Client: How does an antibody grip a surface where oily side chains sit among charges of both signs? That is the problem posed by this site on a DUF503 domain-containing protein from Chloroflexota.

Target: MVVSVCKIEILLYSRSLKEKRRVIKSLLAQIRSRKNVSAAEVGLQDKFDFSIVGLSSVSDNRKVSESIIDQTIRVIENSKFEFEIIKIEREVALGI

Starting Fv: VH: DVQLKQSGPGLVQPSQSLSITCTVSGFTYTKQVSHWVRQSPGKGLEWLGVILSLGSTNYNAAFISRLTISKDNSKSQVFFKMNSLQANDTGIYYCGRDGDHAAMEYWGQGTSVTVSS VL: DIQMTQTTSSLSASLGDRVTISCRASQDVYRILNWYQQKPDGTVKLLIYYISNLASGVPSRFSGSGSGTDYSLTISNLEQEDIATYFCQQFVNNIWTFGGGTKLEIK

The predicted pose of the binder on its target:
Amino acid sequence: MVVSVCKIEILLYSRSLKEKRRVIKSLLAQIRSRKNVSAAEVGLQDKFDFSIVGLSSVSDNRKVSESIIDQTIRVIENSKFEFEIIKIEREVALGI
Amino acid sequence: DVQLKQSGPGLVQPSQSLSITCTVSGFTYTKQVSHWVRQSPGKGLEWLGVILSLGSTNYNAAFISRLTISKDNSKSQVFFKMNSLQANDTGIYYCGRDGDHAAMEYWGQGTSVTVSS
Amino acid sequence: DIQMTQTTSSLSASLGDRVTISCRASQDVYRILNWYQQKPDGTVKLLIYYISNLASGVPSRFSGSGSGTDYSLTISNLEQEDIATYFCQQFVNNIWTFGGGTKLEIK
Repeated sequence: MVVSVCKIEILLYSRSLKEKRRVIKSLLAQIRSRKNVSAAEVGLQDKFDFSIVGLSSVSDNRKVSESIIDQTIRVIENSKFEFEIIKIEREVALGI
Repeated sequence: DVQLKQSGPGLVQPSQSLSITCTVSGFTYTKQVSHWVRQSPGKGLEWLGVILSLGSTNYNAAFISRLTISKDNSKSQVFFKMNSLQANDTGIYYCGRDGDHAAMEYWGQGTSVTVSS
Repeated sequence: DIQMTQTTSSLSASLGDRVTISCRASQDVYRILNWYQQKPDGTVKLLIYYISNLASGVPSRFSGSGSGTDYSLTISNLEQEDIATYFCQQFVNNIWTFGGGTKLEIK
């Protein structure tokens, strides 16, 4: 079992927490609609112009789990919401 | 090859308006975030405002009452208009555009503006 | 608002020197710390984005570092073309703020 994890730091042009939370909620819903990926906001929840989003994917194959993360990053990059990906950190957690 | 070309007057009378057009060529990014920045002897570089890809604007609070940034995507142009110019508005005005990152990667040549008394 | 301080306004160095330009932020800038070069003719280009990443076409003798509130731009092996004014910049709360600039001269 292989688990790929990813942490994505995002700059948003939101000017209120309400606006940010609407954008992040919509983005997470798009990600969660995909097979074999889990997503959540994992940091900076109270900043209106930043967010940290965490992703994970489980598979029996490292290349498959990493490919799912790659595809999810492309979904985020192609989102119509105006934001910038500042940093992407990735790891493969060797499983049981 | 990305180029930002600025046009507009160099000499402005007090209380008049300044209008600058920034024409963008060679730009291939889907995200089109454009800024205006000025440089003056007393204040160095000073950010004036931004217009986002979808047309939303945000202005430096010191200028919000007299500044309008707009654009025409069909002509690849960004517009700057500032009203009620005074002598301390003398400086060099730059348009700029972000690249792939939240950083002004592309700069216009600058428009030297003198507000004579 | 976040203040950006470059305490050294002017700096002289010799060709081939290693030069470090400092920038201090009044609070955390959340990795959004960029460096710009302005040549004597007024042309401006991006050197470094997000603390340490070189912008396209920037020579590897330029490097950026820092964390928290303290940041540096380093030029190793100074060249004649590096005569310019260098500005740091941040972008938090959707407000851009520049440092006062450091003018670099070759002696």

Consultant: It has to cover the hydrophobic groups while leaving the charges with partners or water. Every structure and every effect on binding here is computed, and none is measured. Numbering is sequential along each chain, with H: and L: marking the binder's heavy and light chains; unprefixed residues are the target's.

At the start, the light chain covers L11, F50 and I86, both chains meet Y13, and the heavy chain makes polar contacts with E82 and E84.

Client: Take H:N58R, in CDR-H2, where the asparagine only grazes R15.

Consultant: It is predicted to improve binding, and this design becomes the parent sequence. The arginine hydrogen-bonds to the Y13 backbone and lies against R15. Its reach probably offsets the like charges and the hydrogen bonds lost at H:S53 and H:T57.

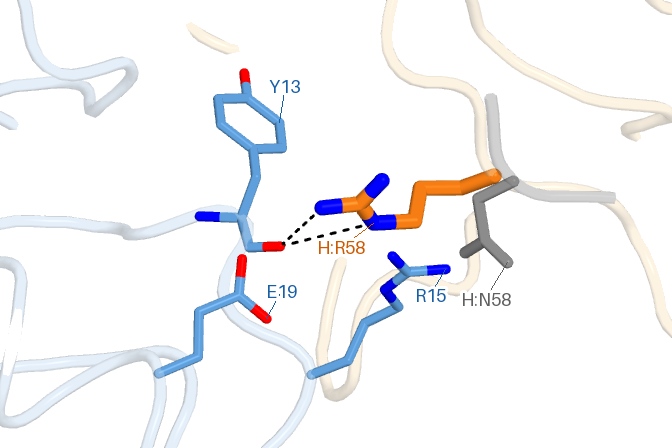
H:N58R near Y13, R15 and E19, with the old side chain gray, the new one orange and target residues blue. In every panel, a dashed line is a polar contact in that particular model; the text follows the consensus of the predictions, so the two can differ.

Client: What about L:Y30N with L:Y50R? The first tyrosine, in CDR-L1, rests on L44, K47 and F50; the second, in CDR-L2, on I86.

Consultant: The pair underperforms in silico. L:N30 keeps only F50, while L:R50 stays on I86 and bonds to its backbone. Losing the broad ring at L:30 is a plausible cost, though neither edit is tested alone.

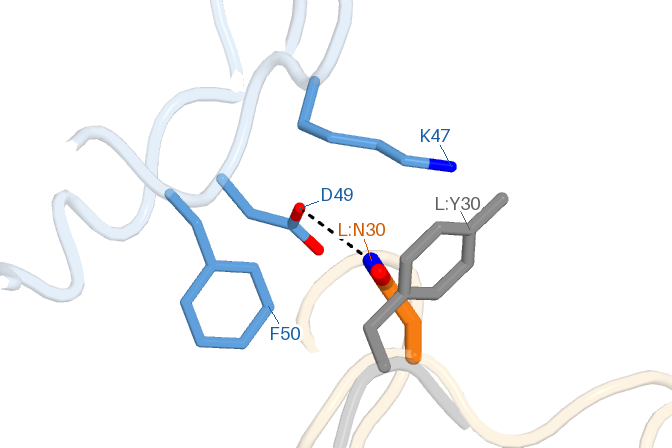
L:Y30N near K47, D49 and F50, with the old binder overlaid on the new pose.

Client: H:L54 touches E82 and hydrogen-bonds to it through the backbone. What does H:L54G do?

Consultant: It is predicted to be neutral, so the leucine stays. Glycine keeps the backbone bond, which suggests the side chain adds little.

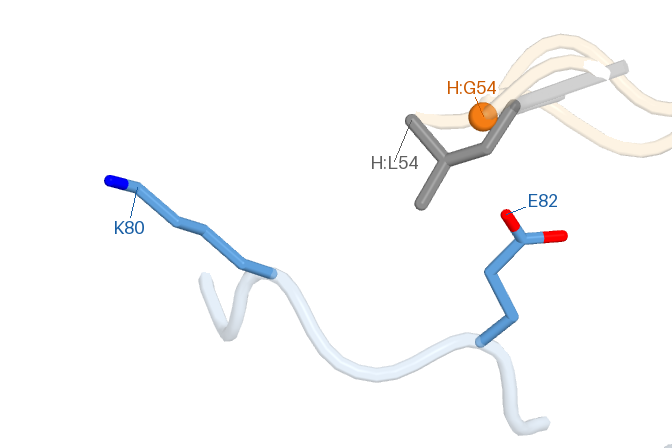
H:L54G beside K80 and E82.

Client: Suppose H:R58N removes the arginine from Y13 and R15, while L:R31I replaces one lying against the like-charged K87.

Consultant: The design ranks about level with the parent sequence, which is retained. H:N58 contacts Y13 and bonds to R15, neighboring loop residues bond to E82, and L:I31 only brushes E9, I86 and K87. Relief of repulsion at K87 may compensate for giving up H:R58, but that is not isolated.

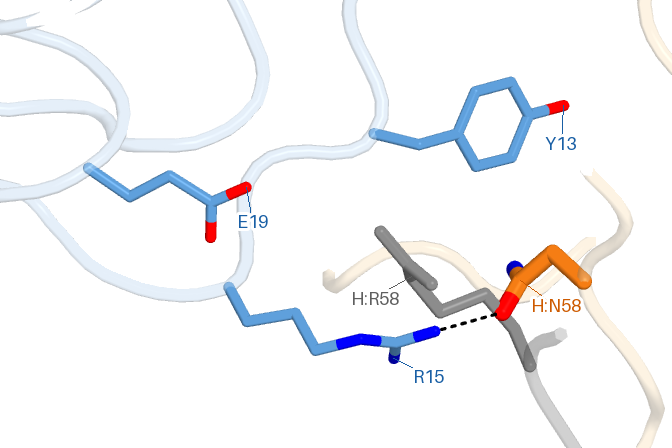
H:R58N near Y13, R15 and E19.

Client: And H:R58S alone, replacing that same arginine at Y13 and R15?

Consultant: That is computed to be unfavorable. Serine hardly reaches R15 and loses the Y13 backbone bond, supporting the idea that length helps here.

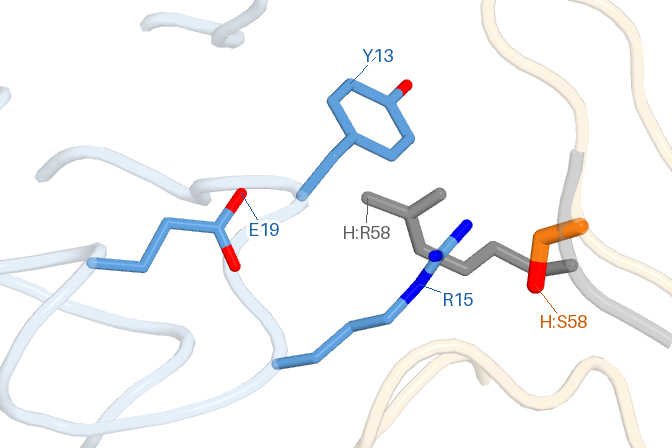
H:R58S near Y13, R15 and E19.

Client: Consider H:L52Y with L:V29W. The CDR-H2 leucine sits against Y13 and E82, and the CDR-L1 valine skims F50.

Consultant: Together they rank far worse. H:Y52 keeps both partners, but L:W29 finds no stable contact, and neighboring contacts with F83, K47 and Y13 disappear. Either ring might crowd its loop.

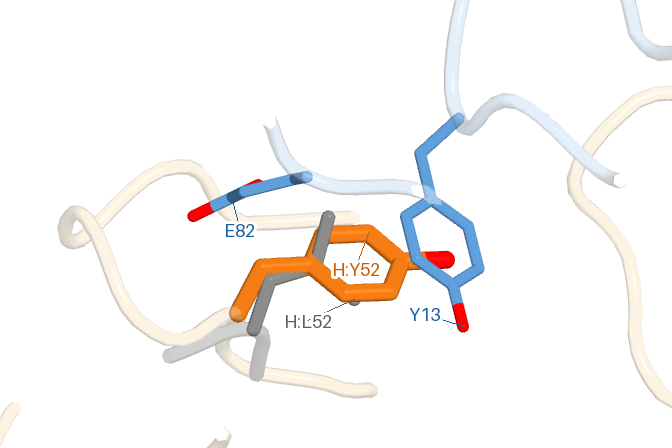
H:L52Y beside Y13 and E82.

Client: H:V33, in CDR-H1, makes only a glancing contact with Y13. How does H:V33G fare?

Consultant: It is predicted to impair binding severely, and no reliable pose emerges. So small a contact doesn't explain that. Valine may support the surrounding loops, where glycine would leave a cavity and add flexibility.

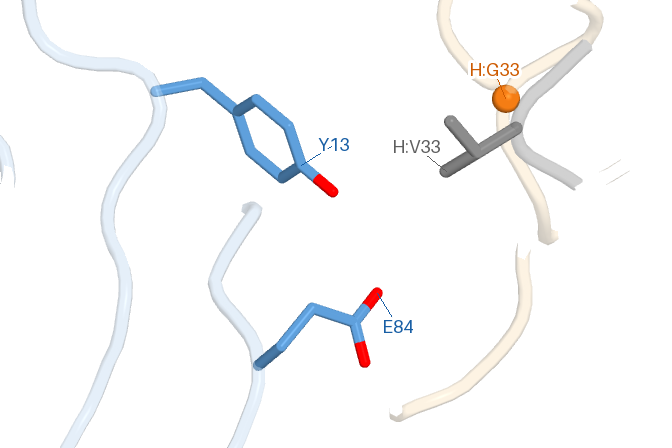
H:V33G near Y13 and E84, with the variant overlaid on the earlier pose.

Client: What if the leucine against E82 becomes arginine, H:L54R?

Consultant: The ranking is essentially unchanged, and the edit is not kept. Arginine retains E82 and adds packing and a backbone bond at K80, while H:K31 loses its bond to F83. As with glycine, the position appears tolerant.

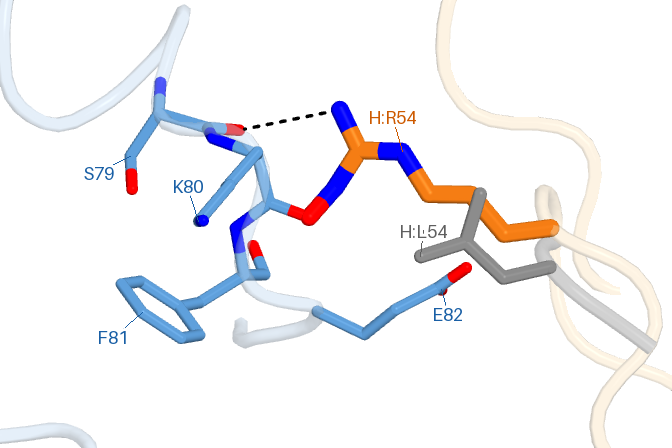
H:L54R beside S79, K80, F81 and E82.

Client: How about H:L52V, shortening the leucine on Y13 and E82?

Consultant: It ranks worse. Valine touches the same two residues, so the contacts give no clear reason. Leucine may simply fill the space more snugly.

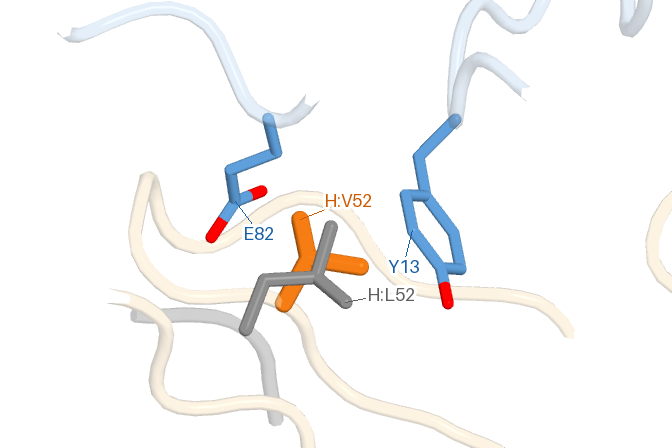
H:L52V beside Y13 and E82.

Client: Now H:S56E with L:W96M. The CDR-H2 serine is at the fringe of E82, and the CDR-L3 tryptophan leans on Y13.

Consultant: This design outperforms the parent sequence in silico and replaces it. H:E56 sits near the like-charged E19, and L:M96 has no consistent target contact, so neither explains the gain directly. H:S53 regains its bond to E82 and L:I32 picks up L11, while H:L54 leaves E82. The loops may settle better, but the credit can't be divided.

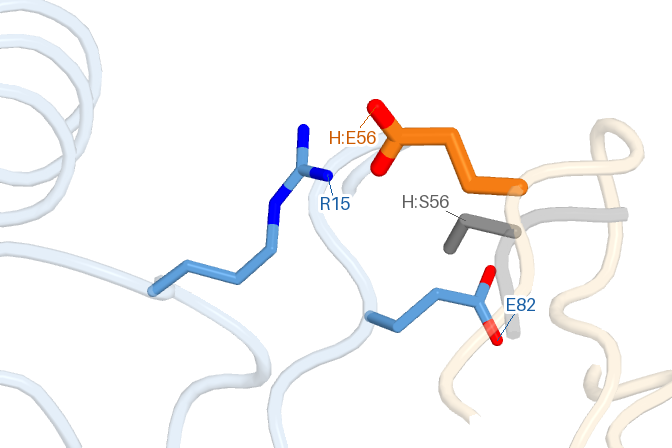
H:S56E near R15 and E82.

Client: What of H:A102I with L:N94D? The CDR-H3 alanine just reaches L11 and E84; the CDR-L3 asparagine bonds to the L12 backbone and contacts Y13.

Consultant: The combination is predicted to be strongly deleterious, with no dependable pose. Isoleucine may not fit, or aspartate may fail as a partner because its side chain cannot donate a hydrogen bond.

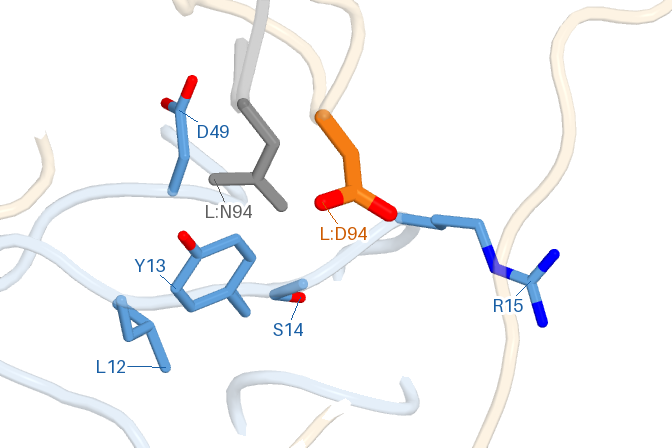
L:N94D near L12, Y13, S14, R15 and D49.

Client: Try H:R58Q with L:N93Q. The arginine engages Y13 and R15. The CDR-L3 asparagine bonds to K47, rests on F48 and makes a backbone bond to D49.

Consultant: They underperform by a wide margin in silico, and the binder cannot be placed with confidence. Glutamine's extra carbon could misalign the L:93 network, though losing H:R58 may contribute too.

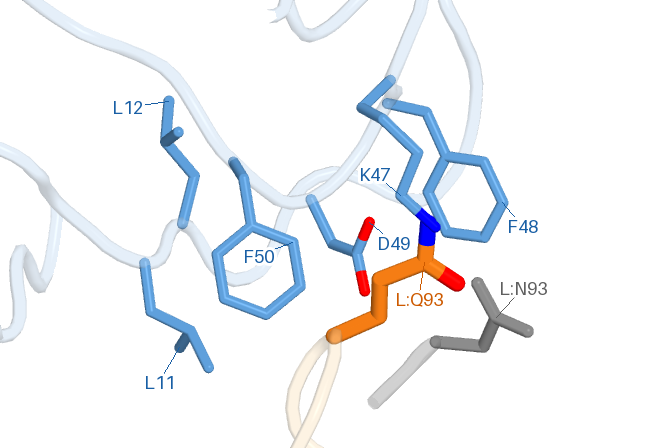
L:N93Q near K47, F48, D49 and F50, with the variant overlaid on the earlier pose.

Client: L:I32, in CDR-L1, nestles against L11, F50 and I86. What happens with L:I32F?

Consultant: It is computed to be highly unfavorable. The pose moves, putting phenylalanine against S67 and Q71, and contacts with E82 and L44 are lost. The original hydrophobic niche probably cannot hold the ring.

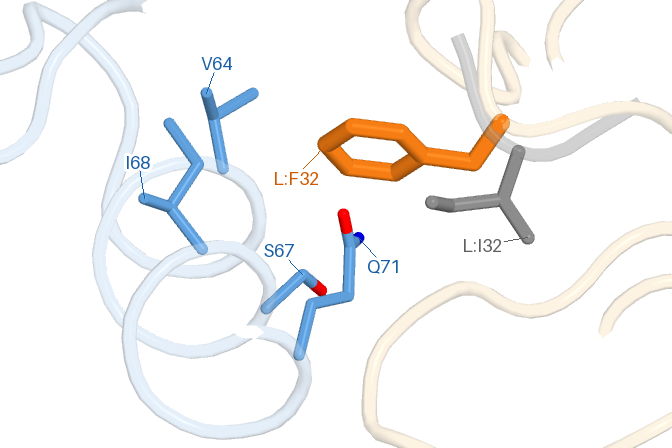
L:I32F near V64, S67, I68 and Q71, with the old binder overlaid on the new pose.

Client: And H:D98E with L:F91Y? The CDR-H3 aspartate is near the like-charged E84, and the CDR-L3 phenylalanine covers L11 and Y13.

Consultant: Conservative as they look, they rank much worse and yield no trustworthy pose. Glutamate could push its charge closer to E84, or tyrosine could bury an unpaired hydroxyl.

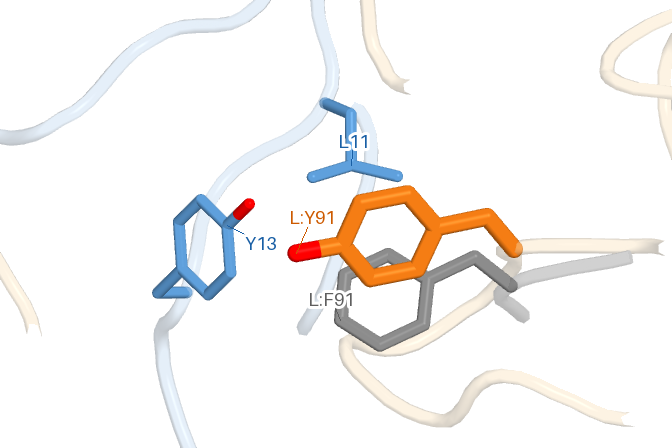
L:F91Y beside L11 and Y13, with the variant overlaid on the earlier pose.

Client: Consider H:K31H with H:L52N. The CDR-H1 lysine forms a salt bridge with E84 and bonds to the F83 backbone; the leucine lies on Y13 and E82.

Consultant: The pair is predicted to impair binding greatly, leaving the pose uncertain. Histidine is shorter and mostly uncharged, and asparagine gives up hydrophobic surface, so either could be responsible.

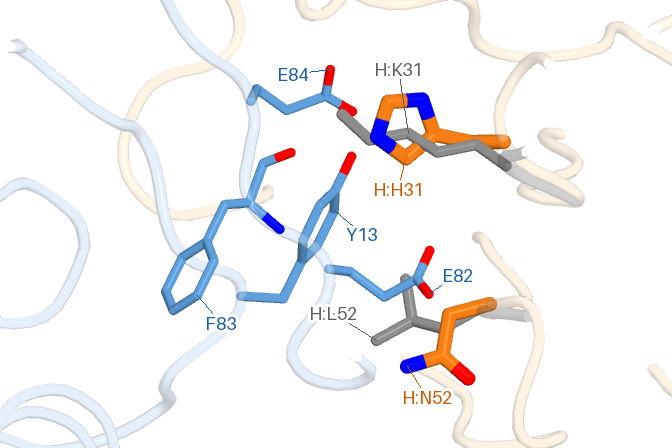
H:K31H and H:L52N near Y13, E82, F83 and E84, with the variant overlaid on the earlier pose.

Client: What does L:N93R do alone, at the asparagine engaging K47, F48 and D49?

Consultant: It ranks far worse. The binder docks differently, with the arginine touching Y13 and bonding to it through the backbone. A long cation beside K47 probably cannot reproduce the compact amide's network.

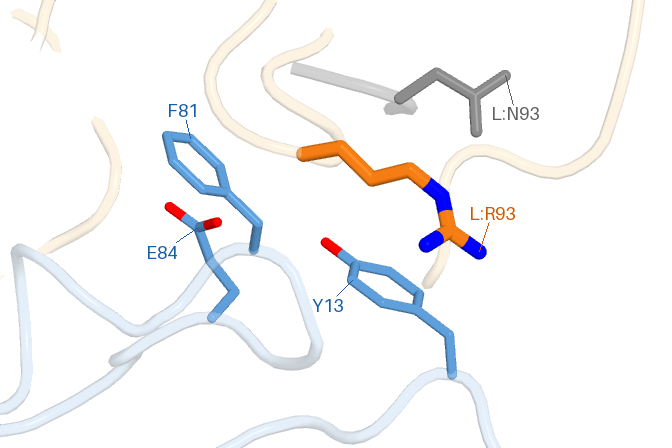
L:N93R near Y13, F81 and E84, with the old binder overlaid on the new pose.

Client: How about H:S53T with H:L54R? The serine bonds to E82, and the leucine now only brushes K80.

Consultant: These edits are predicted to be beneficial, and both are kept. Threonine bonds to E82 through side chain and backbone, and arginine lies along K80. Branching may steady the loop. H:L54R alone was neutral, which hints at threonine, but that was in a different parent sequence.

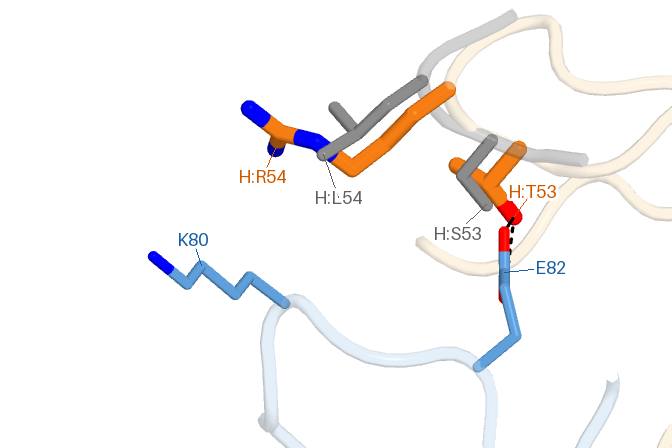
H:S53T and H:L54R beside K80 and E82.

Client: Which design is best overall?

Consultant: That one, carrying H:S53T, H:L54R, H:S56E, H:N58R and L:W96M. It ranks far better than the start, with a confidently predicted interface.

Final Fv: VH: DVQLKQSGPGLVQPSQSLSITCTVSGFTYTKQVSHWVRQSPGKGLEWLGVILTRGETRYNAAFISRLTISKDNSKSQVFFKMNSLQANDTGIYYCGRDGDHAAMEYWGQGTSVTVSS VL: DIQMTQTTSSLSASLGDRVTISCRASQDVYRILNWYQQKPDGTVKLLIYYISNLASGVPSRFSGSGSGTDYSLTISNLEQEDIATYFCQQFVNNIMTFGGGTKLEIK

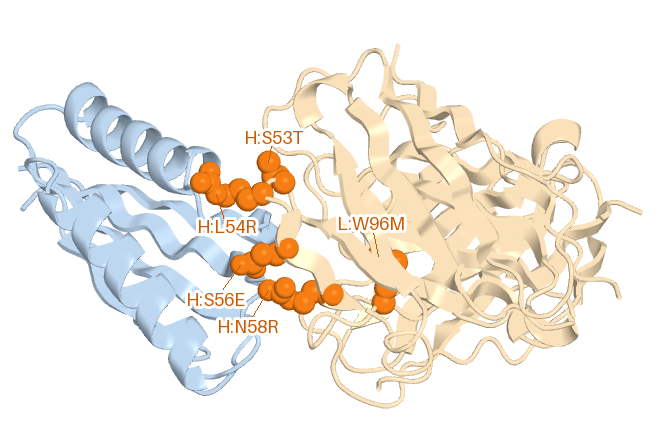
The final complex, with the target pale blue, the binder pale orange and side chains that differ from the start as orange spheres.

Client: So what does this target want from a binder?

Consultant: The predictions favor closely fitted hydrophobic groups: isoleucine at L:32 against F50 and I86, leucine at H:52 against Y13, and valine at H:33. Around them, they favor asparagine at L:93 for K47 through D49, a long arginine at H:58 for the Y13 backbone, and hydrogen bonds from H:53 to E82. The light-chain aromatics L:Y30, L:Y50 and L:F91, along with H:K31 and L:N94, look worth keeping, though they change only in paired edits. H:54 tolerates very different side chains.

They disfavor an aromatic ring at L:32, arginine at L:93, and smaller residues at H:33 or H:52. Nearby like charges are not disqualifying in these models, where fit and hydrogen-bond geometry seem to matter more.